# Designing a nanobody against a stress responsive alpha-beta barrel domain protein

The starting design is a nanobody (VHH) of 120 residues, and the model cannot say with confidence where it sits on its target, a stress responsive alpha-beta barrel domain protein from Gammaproteobacteria.

Starting nanobody: EVQLVESGGGLVQPGGSLTLSCAASGFTFSDSIMAWYRQAPGKKRELVAGIYVDGSTLYDDSVKGRFTISRDNAKNSVYLQMNSLRAEDTAVYYCARRGAYGEIYFSPVWGQGTLVTVSS

Target, possibly one domain of the full protein: MIKGAVKRNMILHIVLFTFKKPYNWSSPVALEAEEITRNHPLHISEIRGWVCGRNVADRAVAADFVVLGMFDSQQDVAAYLVHDNHQVGVEKWKAIAEWNVVDIDLNSDLSHAYGLLQSLGIK

Predicted starting complex, target first:
């Protein structure tokens, strides 16, 4: 049993948002959604790491905004998802964007996950 | 060792004012996101105000216009000016470090708390 003394908590939650027409970063509602999302860590104690940022790629396949969140467990992700502050963010984004989610369990492959986080500029 | 020490709490009448202070040590204060939280009896700990590294601020709606968070990086201190206090502001107030620039995974640091009682 290699997990008997868990030292580090390891769910990386990744969300990619893509604006619906006609919304973009000039839209006031987009700026509001971004601000609410940026502030989630101050309201939601389950969030142990948080980075968000706008896309800089000029490609048809590019999303418009990314969120990277670090959590101690899948249960903590679930608590975050239903948190009232998160739901305010969901209502703002739902009006203007669609999104895709990937949750990565870093506990099972910590050494490779650390290299990935460094390559994303999260430190 | 990393420490946050709150001071300035006490008993005050409704409509009164208090200034809370939080002295920080053991970490690079100027790179840190700092915040005040409060916990009233029987309630969960809730954000009151936060201040980012660049000085931008965030307030809970219940305190907007009445409370002001500020920081002094030269003194490694964060402050909460509380005006027009109400009975519902009664709580233990906690200073917290909620992250730093460049951290992948942060370990929150909490002070021990300072009690504010608003009662006539």
């Amino acid at each position: 049993m290699i997990k008997g003394a868990v030292k580090r908590n390891m769910i990386l939650h990744i969300v990619l948002f893509t604006f619906k027409k006609p919304y973009n970063w000039s839209s006031p509602v987009a700026l509001e959604a971004e601000e609410i999302t940026r502030n989630h860590p101050l309201h939601i104690s389950e969030i142990r790491g948080w980075v968000c940022g706008r896309n800089v790629a000029d490609r048809a396949v590019a999303a418009d905004f990314v969120v990277l969140g670090m959590f101690d467990s899948q249960q903590d992700v679930a608590a975050y998802l239903v948190h009232d502050n998160h739901q305010v963010g969901v209502e703002k984004w739902k009006a203007i964007a669609e999104w895709n989610v990937v949750d990565i369990d870093l506990n099972s492959d910590l050494s490779h996950a650390y290299g990935l986080l460094q390559s994303l500029g999260i430190k | 060792e990393v420490q946050l020490v709150e001071s300035g709490g006490g008993l005050v009448q409704p409509g009164g004012s208090l200034t809370l202070s939080c002295a920080a040590s053991g970490f690079t204060f100027s790179d840190s996101i700092m915040a005040w939280y409060r916990q009233a009896p029987g309630k969960k700990r809730e954000l009151v105000a936060g201040i980012y590294v660049d000085g931008s601020t965030l307030y809970d709606d219940s305190v907007k216009g009445r409370f002001t968070i500020s920081r002094d990086n030269a003194k490694n201190s964060v402050y909460l000016q509380m005006n027009s206090l109400r009975a519902e502001d009664t709580a233990v107030y906690y200073c917290a470090r909620r992250g730093a620039y460049g951290e992948i995974y942060f370990s929150p640091v909490w002070g021990q708390g300072t009690l504010v009682t608003v009662s006539s």

Every structure here is computed, and every verdict on binding is a prediction from a modelled interface rather than a measurement. Each variant is compared with the baseline, the best design so far. Substitutions are always in the nanobody, whose binding loops are CDR1, CDR2 and CDR3. Numbering runs sequentially along each chain and follows no antibody scheme.

1. What happens on changing Ala35 to Met in CDR1, with Ile104 to Asp and Phe106 to Tyr in CDR3? Prediction: the variant ranks worse. It adds bulk, a negative charge and a hydroxyl group, but neither design has a reliable placement, so contacts cannot explain the decline.

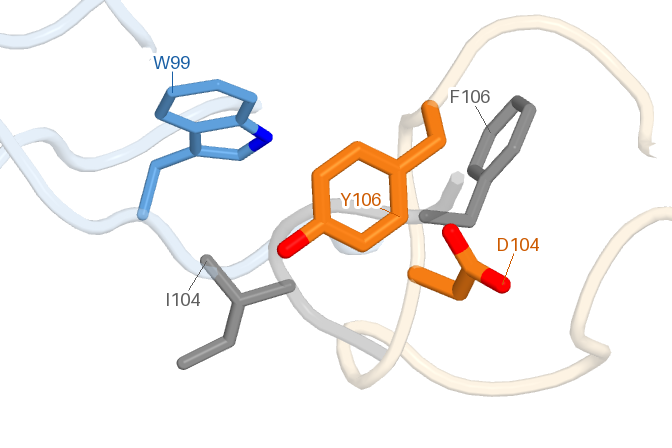
Phe106 to Tyr and Ile104 to Asp are shown with target Trp99, with old side chains in gray, new ones in orange and target residues in blue. Only one of the repeated predictions is pictured each time, with dashes for its possible hydrogen bonds; the discussion ignores those that don't recur across predictions.

2. How about Tyr52 to Arg in CDR2, with Gly102 to Met and Ser107 to Gly in CDR3? Prediction: binding is less likely, by the model. An aromatic ring gives way to a positive charge, and CDR3 loses one flexible glycine while gaining another. The placement stays uncertain, and no substitution can be singled out.

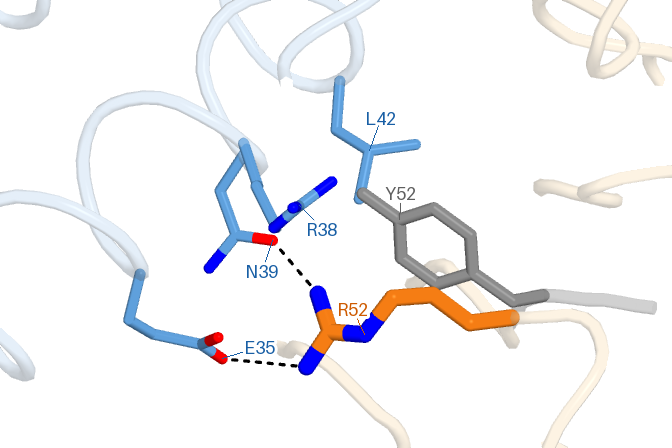
Tyr52 to Arg is shown with target Glu35, Arg38, Asn39 and Leu42.

3. What does Ile104 to Thr do alone? Prediction: the modelled interaction gets weaker. Threonine keeps a branched shape in CDR3 but is smaller and more polar. Without a dependable pose, the reason remains open.

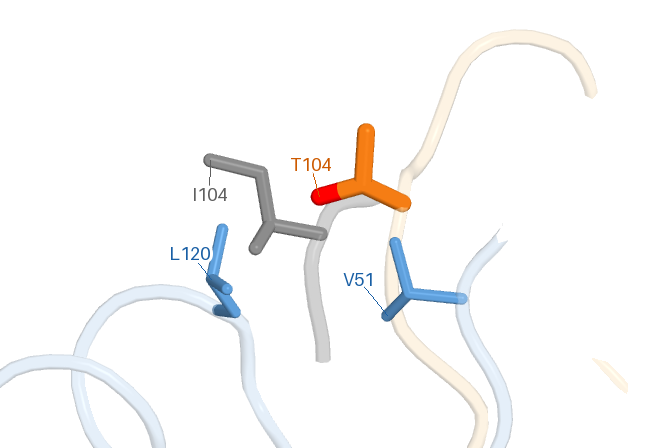
Ile104 to Thr is overlaid on the variant's pose, with target Val51 and Leu120.

4. What if the same position takes a positive charge, Ile104 to Arg? Prediction: this ranks worse. The long, flexible side chain brings no settled interface to interpret, and the starting design remains the baseline.

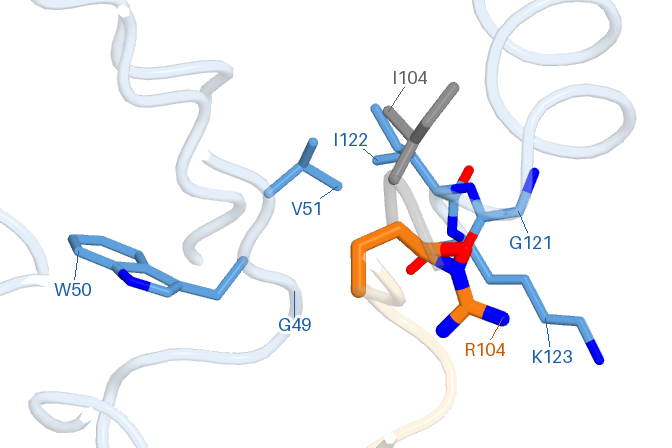
Ile104 to Arg is overlaid on the variant's pose, with target Gly49 to Val51 and Gly121 to Lys123.

5. How does Leu58 to Ile in CDR2 fare alongside Gly102 to Arg and Tyr105 to Asp in CDR3? Prediction: computed affinity falls. A modest change of hydrophobic shape arrives with two new charges. Their effects cannot be separated, and the nanobody's position is still unresolved.

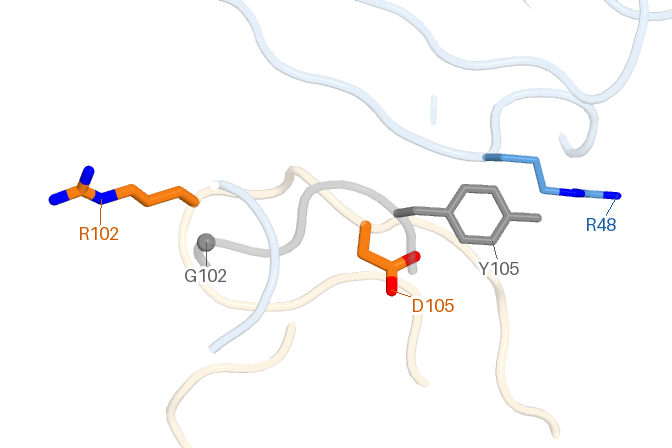
Tyr105 to Asp and Gly102 to Arg are overlaid on the variant's pose, with target Arg48.

6. What follows from Leu58 to Val alone? Prediction: the variant ranks better and becomes the baseline. The nanobody now has a credible placement, with Val58 of CDR2 resting against Asn39 and Leu42 in a helical part of the target. Valine is shorter than leucine and branches nearer the backbone, which may let the loop fit more closely against this surface.

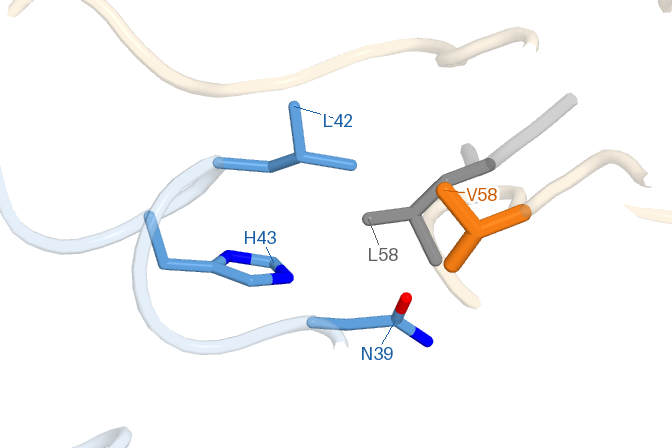
Leu58 to Val is shown with target Asn39, Leu42 and His43.

7. What is the effect of Glu103 to Trp in CDR3? Prediction: the modelled interaction gets far stronger, and Trp103 is carried forward. The glutamate has no lasting contact, whereas the tryptophan lies against target Gly49 and Val51 on a strand, and Leu117, Leu120 and Gly121 near the chain's end. Its backbone also hydrogen bonds to the backbone of target Trp50. A broad ring plausibly suits this largely nonpolar patch much better than a charge that prefers water. The pose shifts too: nanobody Tyr105 leaves target Arg8 and Met10 to meet Pro41 and pair backbones with Arg48, while nanobody Tyr101 reaches target Gly121.

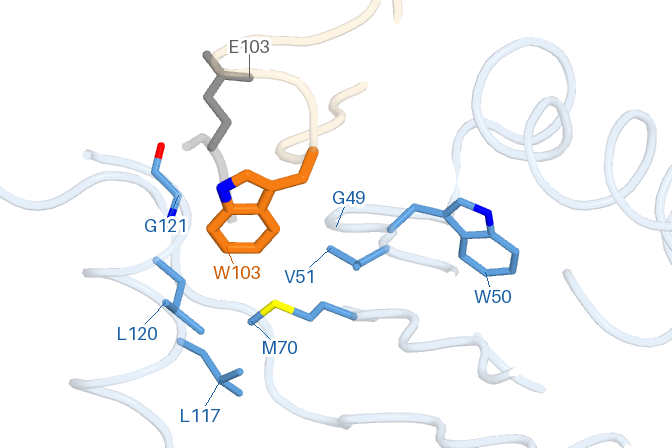
Glu103 to Trp is overlaid on the variant's pose, with target Gly49, Trp50, Val51, Met70, Leu117, Leu120 and Gly121.

8. What comes of Ser30 to Thr in CDR1, with Tyr101 to Val and Ser107 to Pro in CDR3? Prediction: the combination ranks worse and is dropped. Position 30 has no stable contact either way. Val101 loses the tyrosine's contact with target Gly121, while Pro107 settles against target Arg48, which the serine only grazes, and nanobody Trp103 adds packing with target Trp50. Losing the ring at 101 may outweigh these gains, but the variant does not isolate it.

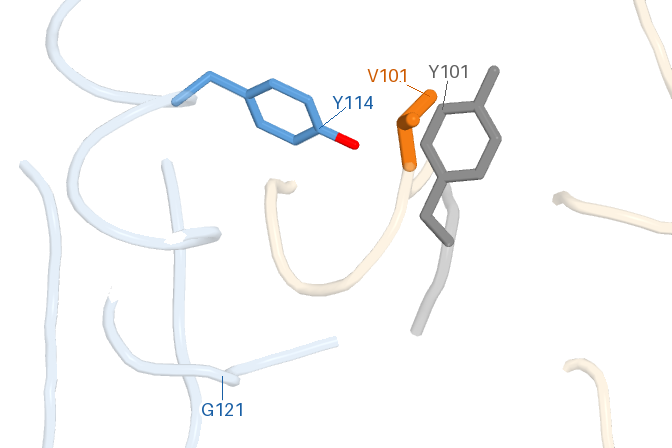
Tyr101 to Val is shown with target Tyr114 and Gly121.

9. How does the design respond to Trp103 to Val, Tyr105 to Ser and Phe106 to Tyr, all in CDR3? Prediction: it is far less likely to bind, by the model. In the baseline, Trp103 and Tyr105 both lie along the target strand, with Tyr105 covering target Pro41, Arg48, Gly49 and Trp50, while Phe106 merely brushes Arg48. The variant has no reliable placement, probably because two large rings are removed together.

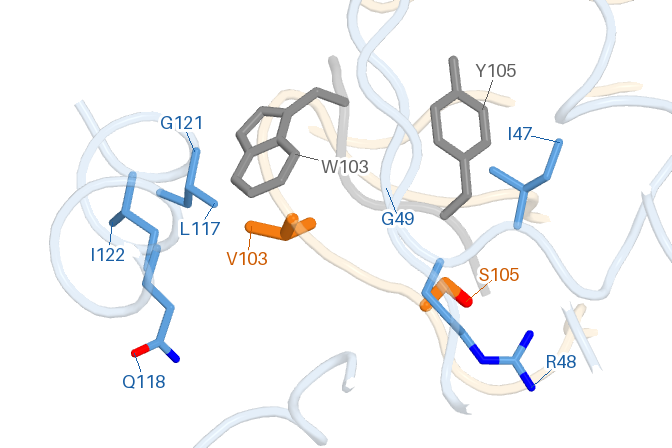
Trp103 to Val and Tyr105 to Ser are laid onto the baseline pose, with target residues including Arg48, Gly49, Leu117 and Gly121.

10. What about Tyr105 to Thr by itself? Prediction: computed affinity falls sharply. Threonine only skims target Arg48, giving up the tyrosine's packing and its backbone hydrogen bond. A new contact between nanobody Tyr101 and target Lys123 does not compensate. This single substitution shows that position 105 matters, and suggests that its ring helps hold the backbone where it can pair with the strand.

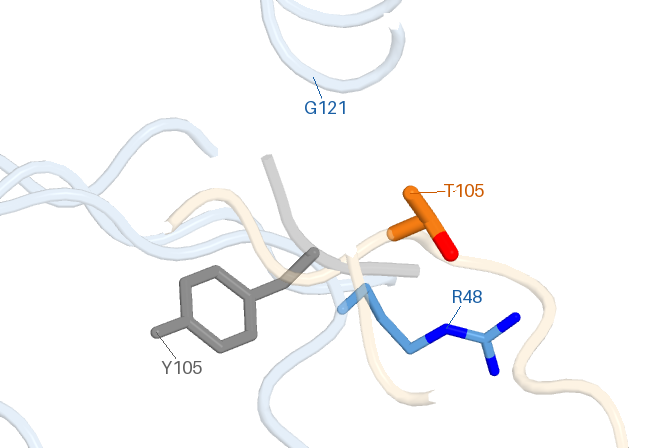
Tyr105 to Thr is overlaid on the variant's pose, with target Arg48 and Gly121.

11. Where do Tyr105 to Gln and Phe106 to Gln leave the design? Prediction: it ranks far worse. Gln105 makes only glancing contact with target Ile47 and Arg48, position 106 remains marginal, and nanobody Tyr101 loses target Gly121. Glutamine is longer than threonine, but a flexible polar chain appears to be no replacement for a flat aromatic face at 105.

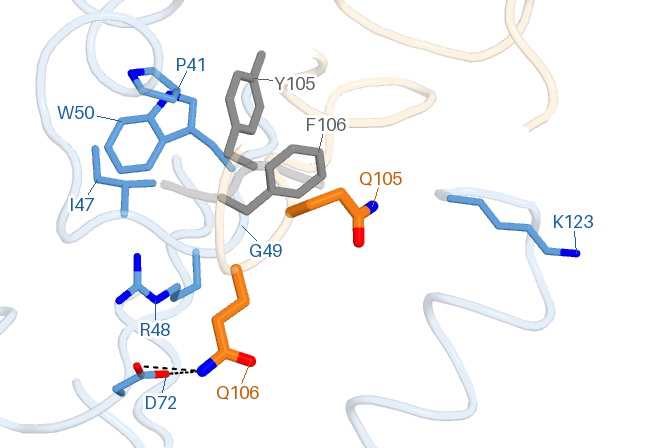
Tyr105 to Gln and Phe106 to Gln are shown with target residues including Pro41, Ile47, Arg48, Gly49 and Trp50.

12. What results from Tyr52 to Asp in CDR2, with Tyr105 to Met and Phe106 to Gln? Prediction: the modelled interaction gets much weaker. Baseline Tyr52 hydrogen bonds to target Asn39 and the backbone of Arg38, and leans on Leu42. A short, charged aspartate is unlikely to do the same, and Met105 is hydrophobic but lacks a ring. The placement becomes uncertain, and the loss of either tyrosine could contribute.

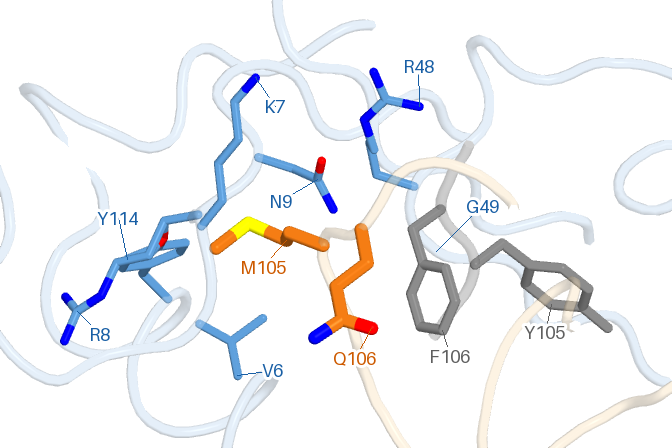
Tyr105 to Met and Phe106 to Gln are laid onto the baseline pose, with target residues including Arg8, Arg48, Gly49 and Tyr114.

13. How do Ser56 to Met in CDR2 and Ile104 to Asp and Tyr105 to Arg in CDR3 work together? Prediction: binding becomes far less likely, by the model. In the baseline, Ser56 has no persistent partner and Ile104 lightly touches target Arg48, Gly49 and Gly121. The variant cannot be placed with confidence. Arg105 is a reasonable suspect, since it replaces the ring with a positive charge that would lie near target Arg48, though the other substitutions may add to the damage.

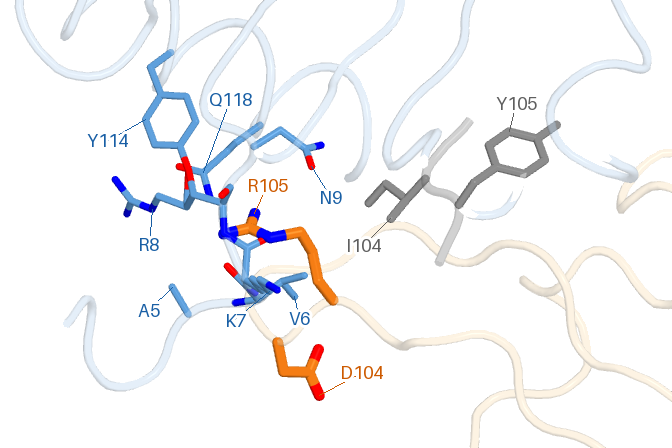
Tyr105 to Arg and Ile104 to Asp are laid onto the baseline pose, with target Ala5 to Asn9, Tyr114 and Gln118.

14. What happens with Tyr52 to Glu in CDR2, plus Tyr101 to Thr and Trp103 to Ile in CDR3? Prediction: the variant ranks far worse, leaving the Val58 and Trp103 design as the baseline. Rings that meet the target's helical surface, Gly121 and the strand all disappear, as does any clear pose. Isoleucine, like valine earlier, may be too small for the patch at 103, but neither is tested alone.

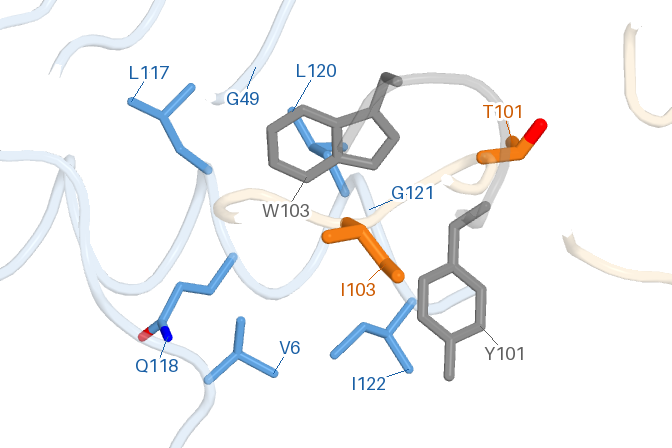
Trp103 to Ile and Tyr101 to Thr are laid onto the baseline pose, with target residues including Gly49, Leu117, Leu120 and Gly121.

15. What do Ile104 to Thr, Tyr105 to Trp and Ser107 to Pro do in CDR3? Prediction: computed affinity rises, and all three enter the baseline. Trp105 keeps the packing with target Pro41, Arg48 and Gly49 and the backbone bond to Arg48, while trading Trp50 for Leu42. Pro107 rests against target Arg48, Thr104 stays peripheral, and Tyr101 loses target Gly121. The larger ring may bridge strand and helix better. Credit remains uncertain, however: Thr104 ranks worse alone in the starting design, and Pro107 also appears in a losing combination.

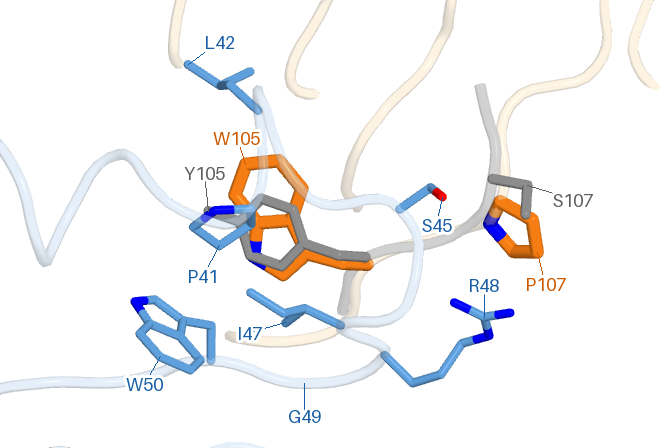
Tyr105 to Trp and Ser107 to Pro are shown with target Pro41, Leu42, Ser45 and Ile47 to Trp50.

16. How does Ser56 to Arg in CDR2 fare with Ala100 to Val in CDR3? Prediction: the variant ranks better, and both are kept. Ser56 in this baseline just grazes target Arg38, whereas Arg56 forms a salt bridge with target Glu35 and a hydrogen bond to Asn39. These plausibly outweigh its closeness to the like charge of Arg38. Position 100 has no consistent contact before or after, though an indirect effect is possible. Elsewhere, nanobody Arg98 gains a hydrogen bond to the backbone of target Leu42, and Trp103 reaches target Leu68.

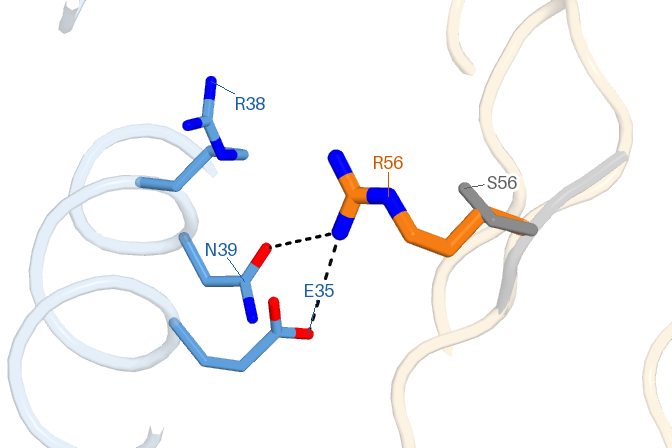
Ser56 to Arg is shown with target Glu35, Arg38 and Asn39.

This last variant is the best overall. It carries Arg56, Val58, Val100, Trp103, Thr104, Trp105 and Pro107, ranks far better than the start, and has a confidently predicted interface.

Final nanobody: EVQLVESGGGLVQPGGSLTLSCAASGFTFSDSIMAWYRQAPGKKRELVAGIYVDGRTVYDDSVKGRFTISRDNAKNSVYLQMNSLRAEDTAVYYCARRGVYGWTWFPPVWGQGTLVTVSS

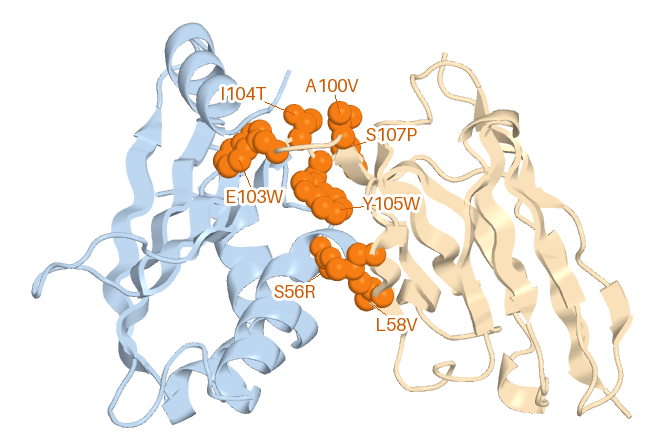
The whole final complex shows the target in pale blue and the nanobody in pale orange, with side chains that differ from the start as orange spheres.

Against this target, the predictions favor large aromatic side chains at nanobody positions 103 and 105, with their backbones hydrogen bonded to the target strand at Trp50 and Arg48. In the final model, Trp103 covers target Gly49, Trp50, Val51, Leu68, Met70 and Ile122, while Trp105 spans from the strand to Pro41 and Leu42. Pro107 adds packing against target Arg48.

On the helical surface, the predictions favor a compact hydrophobic Val58, a Tyr52 that both packs and hydrogen bonds, and probably a long, positive Arg56 facing target Glu35. Target Leu42 is central: nanobody Leu47, Tyr52, Val58, Arg98 and Trp105 gather around it, and Tyr37 and Arg98 hydrogen bond to its backbone. Framework Lys44 adds a salt bridge with target Asp84, although no variant tests Arg98 or the framework contacts.

The clearest thing to avoid is losing the ring at 105, since every nonaromatic replacement tried there belongs to a variant with lower predicted affinity. The predictions also disfavor glutamate at 103 and, on the weaker evidence of combined substitutions, smaller branched residues at 103 and charged residues in place of Tyr52.